Student: How does a binder grip a site where greasy side chains lie among carboxylates and backbone groups that need water or hydrogen-bond partners? That is the problem on the thiamine biosynthesis protein ThiS from Desulfovibrionaceae.

The target sequence is: MDIVMNGKNVEVAGSASLLDLLELNGIDSDTVVIELNGQIIPSVEFDSVELNNGDHLEVLRFVGGG

The starting minibinder, 88 residues long, is: GPSPRYRYVLRFVRVVVRAPPGDAEELLRLIDEFGRAMERFVNERSRESRREAIEANDRVEAKIREARRRHGDEVEVEIDYRFERVEV

Tutor: It has to cover nonpolar surface without stranding polar groups. Every structure and effect on binding here comes from computation, not experiment. Each mutant carries substitutions in the best binder so far, the incumbent, and is compared with it.

Student: What does Ile79→Phe + Tyr81→Leu do?

Tutor: Predicted affinity is lower. Both positions lie in the binder's second strand, but neither the start nor this mutant can be placed reliably on the target, so contacts offer no explanation.

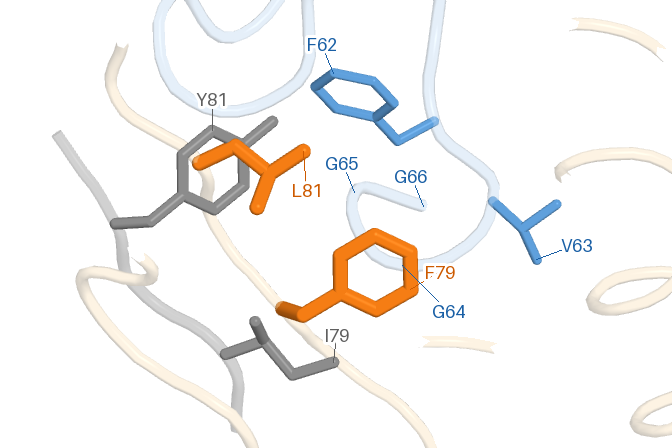
Ile79→Phe + Tyr81→Leu near target Phe62, Val63 and Gly64 to Gly66, with old side chains gray, new ones orange and target residues blue. Dashes in these pictures mark polar contacts in a single prediction; the description keeps to bonds found in a majority of the models.

Student: And Arg45→Asn + Asn57→Glu?

Tutor: Predicted affinity is about the same. A loop loses a positive charge and the second helix gains a negative one, but the docking remains uncertain. The start stays.

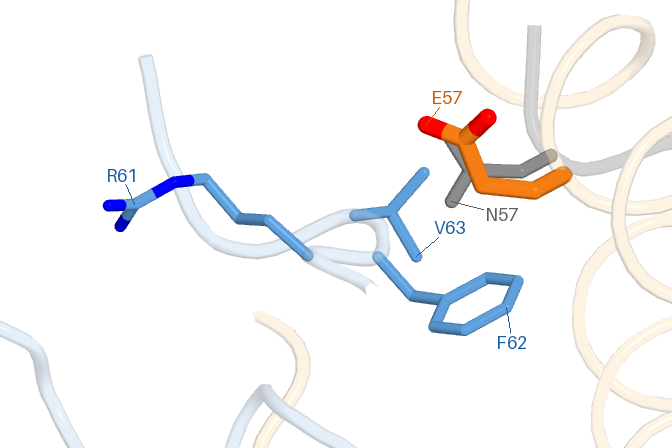
Asn57→Glu beside target Arg61, Phe62 and Val63.

Student: What about Pro4→Arg?

Tutor: It is a comparable predicted binder and is not kept. The arginine, in a loop near the binder's N-terminus, finds no lasting partner on the target.

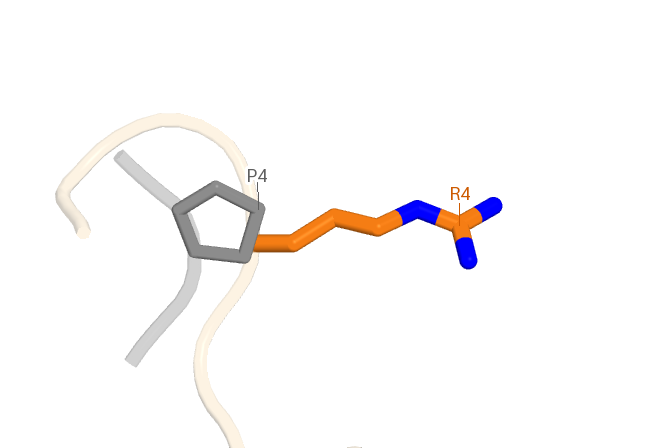
Pro4→Arg, with no target residue near enough to draw.

Student: How does Tyr8→Gln + Arg50→Met fare?

Tutor: It is a poorer predicted binder. The first strand gives up an aromatic ring and the second helix a charge. Without a trustworthy arrangement of the complex, I cannot say which matters.

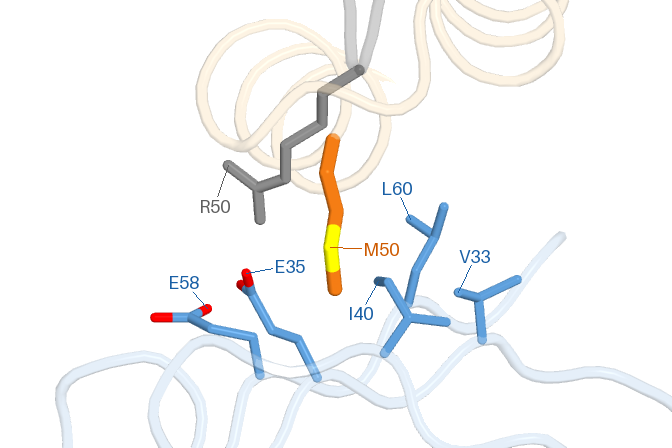
Arg50→Met with target Val33, Glu35, Ile40, Glu58 and Leu60.

Student: And Ser3→Pro?

Tutor: Predicted affinity is essentially unchanged. Proline restricts the backbone of the N-terminal loop, but the binder's placement is still unresolved, and the start remains the incumbent.

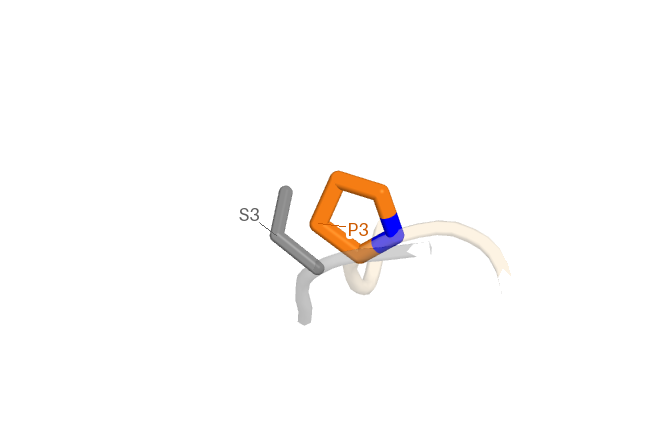
Ser3→Pro, too far from the target for any of its residues to appear.

Student: What happens with Ile79→Val + Phe83→Val?

Tutor: Predicted affinity is higher, and both are carried forward. With these smaller side chains in the second strand, the binder now has a well-defined placement. Its Val79 rests against target Val63, while its Val83 backbone hydrogen-bonds with target Ser43. Valine suits strands and may let this one approach more closely, though neither substitution can take the credit alone.

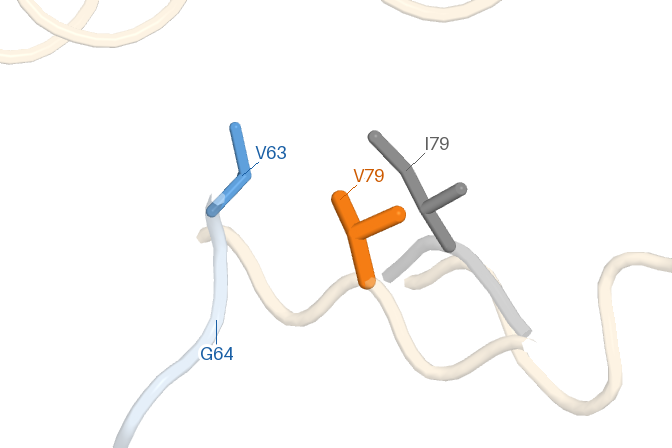
Ile79→Val beside target Val63 and Gly64.

Student: What about Phe34→Leu?

Tutor: That gives a far better predicted binder, the new incumbent. Either side chain reaches from the first helix to target Phe62. With leucine, however, binder Ala53 also meets that residue, and binder Tyr81 hydrogen-bonds to its backbone, while binder Met38 and Val42 leave target Val33. The smaller hydrophobe may let the target's ring settle more snugly between the helices.

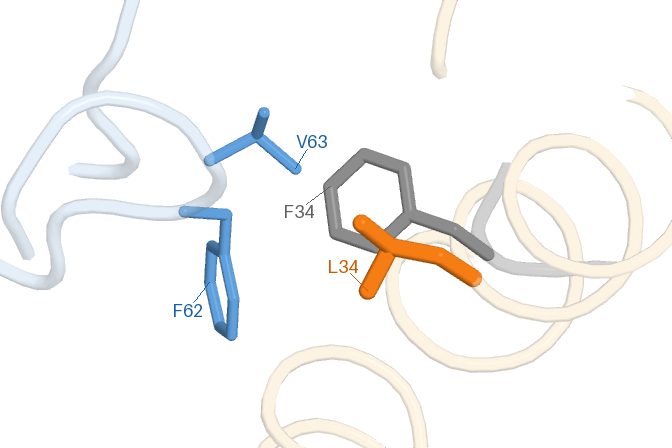
Phe34→Leu with target Phe62 and Val63.

Student: And Tyr81→Gln?

Tutor: Predicted affinity is lower. The binder's tyrosine lies against target Thr31, Val32 and Phe62 and hydrogen-bonds to their backbones. Glutamine keeps the backbone pairing with target Asp30, the packing against Thr31 and the bond to Val32, but loses the rest. It probably cannot replace the ring's broad surface.

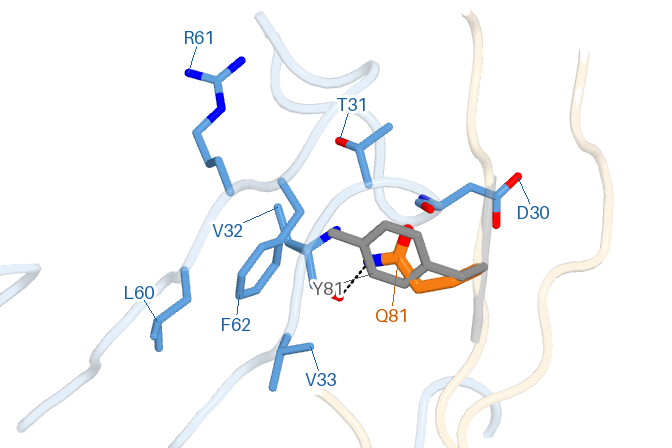
Tyr81→Gln among target Asp30 to Val33 and Leu60 to Phe62.

Student: How about Arg45→Thr + Tyr81→Arg?

Tutor: This is a better predicted binder, so both stay. In the binder's loop, Thr45 still touches target Ile40 but lacks arginine's bond to the backbone of target Gly38. Binder Arg81 retains the backbone pairing with target Asp30 and trades tyrosine's other contacts for a bond to the backbone of target Val63. Binder Phe41 and Val42 gain contact with target Val33, while binder Val79 leaves target Val63. The new helix packing may outweigh the losses, but the two substitutions' effects cannot be separated.

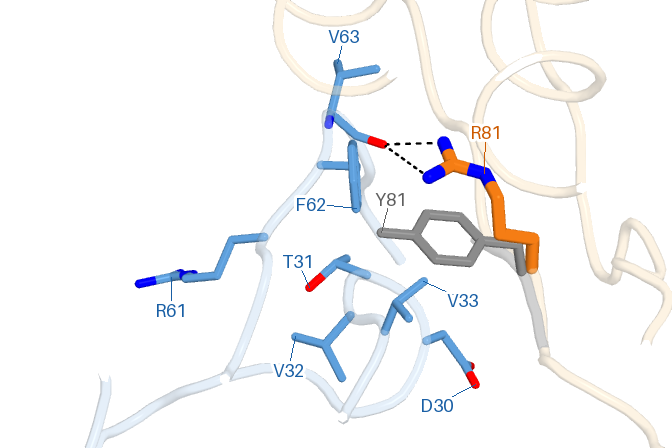
Tyr81→Arg with target Asp30 to Val33 and Arg61 to Val63.

Student: What does Asn57→Met do?

Tutor: Predicted affinity is much lower. From the binder's second helix, asparagine touches target Phe62 and hydrogen-bonds to the backbone of target Val63. Methionine's side chain cannot donate that bond and lies against target Leu60 and Arg61 instead. Binder Leu10 and Met38 gain contacts, but binder Arg50 and Ala53 lose their packing. Extra greasy contact seems a poor exchange for a well-placed amide.

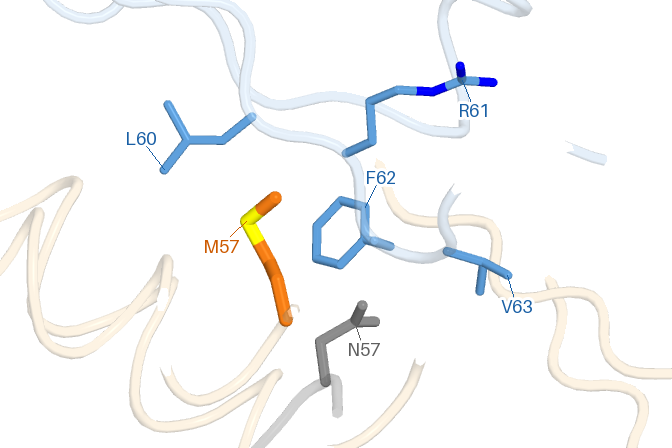
Asn57→Met beside target Leu60, Arg61, Phe62 and Val63.

Student: And Val42→Ile + Ala53→Phe?

Tutor: It is a far poorer predicted binder, and its position on the target becomes uncertain. In the incumbent, Val42 of the first helix meets target Val33 and Ile40, and Ala53 of the second meets target Phe62. Both substitutions add bulk, so crowding is plausible, though neither is isolated.

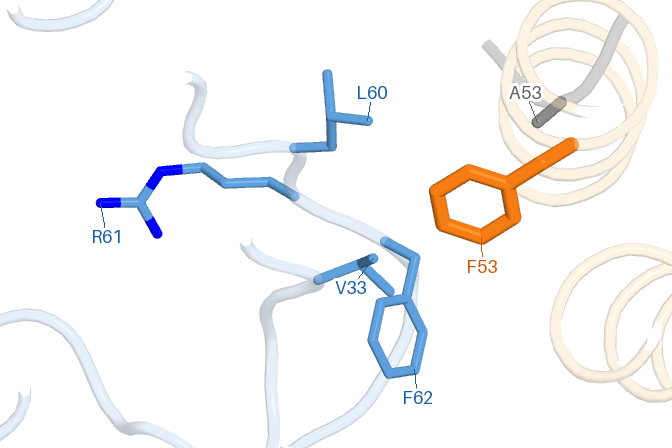
Ala53→Phe with target Val33, Leu60, Arg61 and Phe62.

Student: What about Arg82→Tyr?

Tutor: Predicted affinity is lower. Arginine, in the binder's second strand, forms a salt bridge with target Asp30 and leans on target Ser43, whereas tyrosine only grazes that serine. Losing the charge pair probably costs more than new contacts from binder Phe41 and Ile54 return.

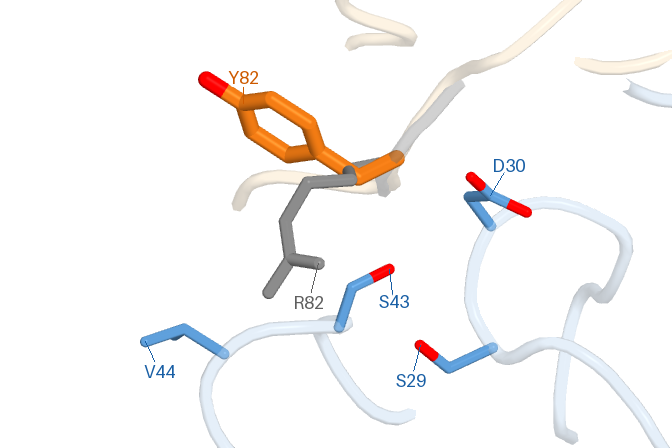
Arg82→Tyr near target Ser29, Asp30, Ser43 and Val44.

Student: How does Val60→Tyr fare?

Tutor: The result is a much poorer predicted binder. Valine in the second helix sits against target Val63, while tyrosine merely brushes target Val63, Gly64 and Gly65. Binder Ile54, Glu61 and Arg68 pick up contacts, but the long ring apparently cannot reproduce valine's compact fit.

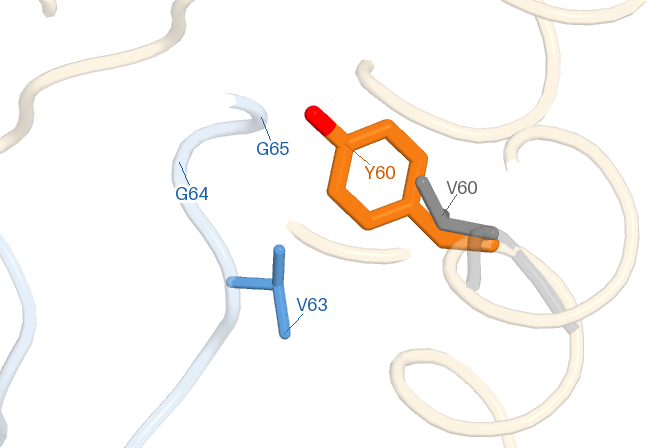
Val60→Tyr beside target Val63, Gly64 and Gly65.

Student: And Arg81→Phe?

Tutor: Predicted affinity is higher, making this the incumbent. The backbone pairing with target Asp30 persists. Arginine's bond to target Val63 goes, but the ring lies against target Thr31, Val32, Val33 and Phe62, and binder Val79 regains target Val63. Covering this largely nonpolar patch appears to be worth more than that hydrogen bond.

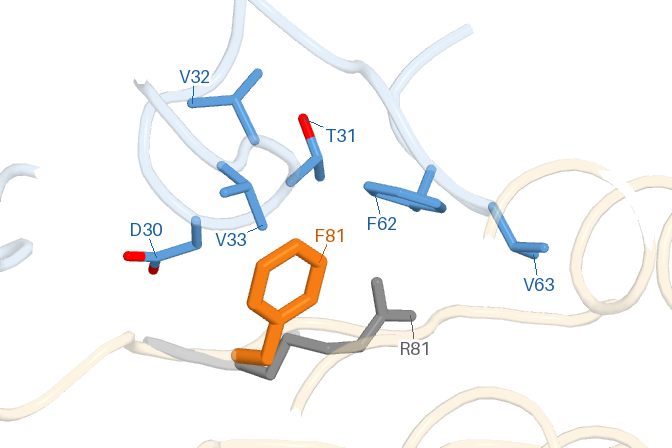
Arg81→Phe among target Asp30 to Val33, Phe62 and Val63.

Student: What happens with Arg50→Asn + Arg82→Gly?

Tutor: That is a poorer predicted binder. Binder Arg50 forms salt bridges with target Glu35 and Glu58, and binder Arg82 with target Asp30. The replacements lose these and scarcely reach target Leu60 and Ser43, where the arginines rest. Lost charge pairing is a likely cause, and glycine may also loosen the strand, but each substitution's share is unknown.

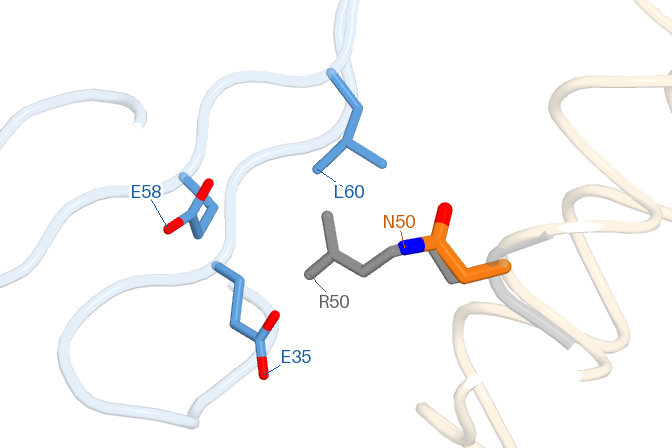
Arg50→Asn with target Glu35, Glu58 and Leu60.

Student: And Phe81→Trp?

Tutor: Predicted affinity is far lower. Tryptophan covers the same target residues and adds a hydrogen bond to the backbone of target Val63, but the backbone pairing with target Asp30 disappears. Binder Val42 loses its packing with target Val33, and binder Val79 with target Val63. Despite new bonds from binder Val79 and Arg85 to the target's backbone, the larger ring seems to push the strand out of its preferred seat.

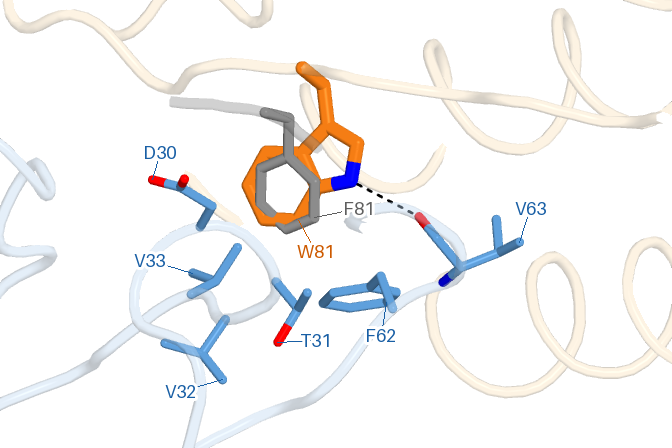
Phe81→Trp among target Asp30 to Val33, Phe62 and Val63.

Student: Which design comes out best overall?

Tutor: The one carrying Phe34→Leu + Arg45→Thr + Ile79→Val + Tyr81→Phe + Phe83→Val. It is a far better predicted binder than the start, with a confidently modelled interface.

Its sequence is: GPSPRYRYVLRFVRVVVRAPPGDAEELLRLIDELGRAMERFVNETSRESRREAIEANDRVEAKIREARRRHGDEVEVEVDFRVERVEV

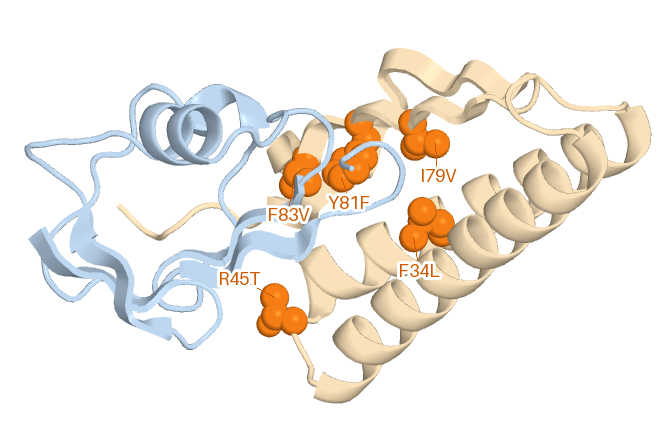
The final complex, with the target pale blue, the binder pale orange and side chains that differ from the start as orange spheres.

Student: So what does this target want from a binder?

Tutor: The predictions favor a close-fitting, mostly nonpolar pocket around target Phe62, built from binder Leu34, Met38, Ala53, Asn57 and Phe81. Leucine is preferred to phenylalanine at 34, and position 57 suits an amide that can bond to the target's backbone. At 81, phenylalanine outranks arginine and tryptophan, though it is never compared directly with tyrosine. Nearby, compact binder Val60 and Val79 meet target Val63, while binder Tyr8, Phe41, Val42 and Thr45 cover the patch around target Val33 and Ile40.

Around that core, they favor backbone hydrogen bonds from binder positions 81 and 83 to target Asp30 and Ser43, and positive charges facing the acids: binder Arg50 at target Glu35 and Glu58, binder Arg82 at target Asp30, and binder Arg85, which is never varied, at target Glu45. They argue against stripping out salt bridges, swapping the amide at binder position 57 for methionine, enlarging 42 and 53 together, or putting oversized rings at 60 and 81.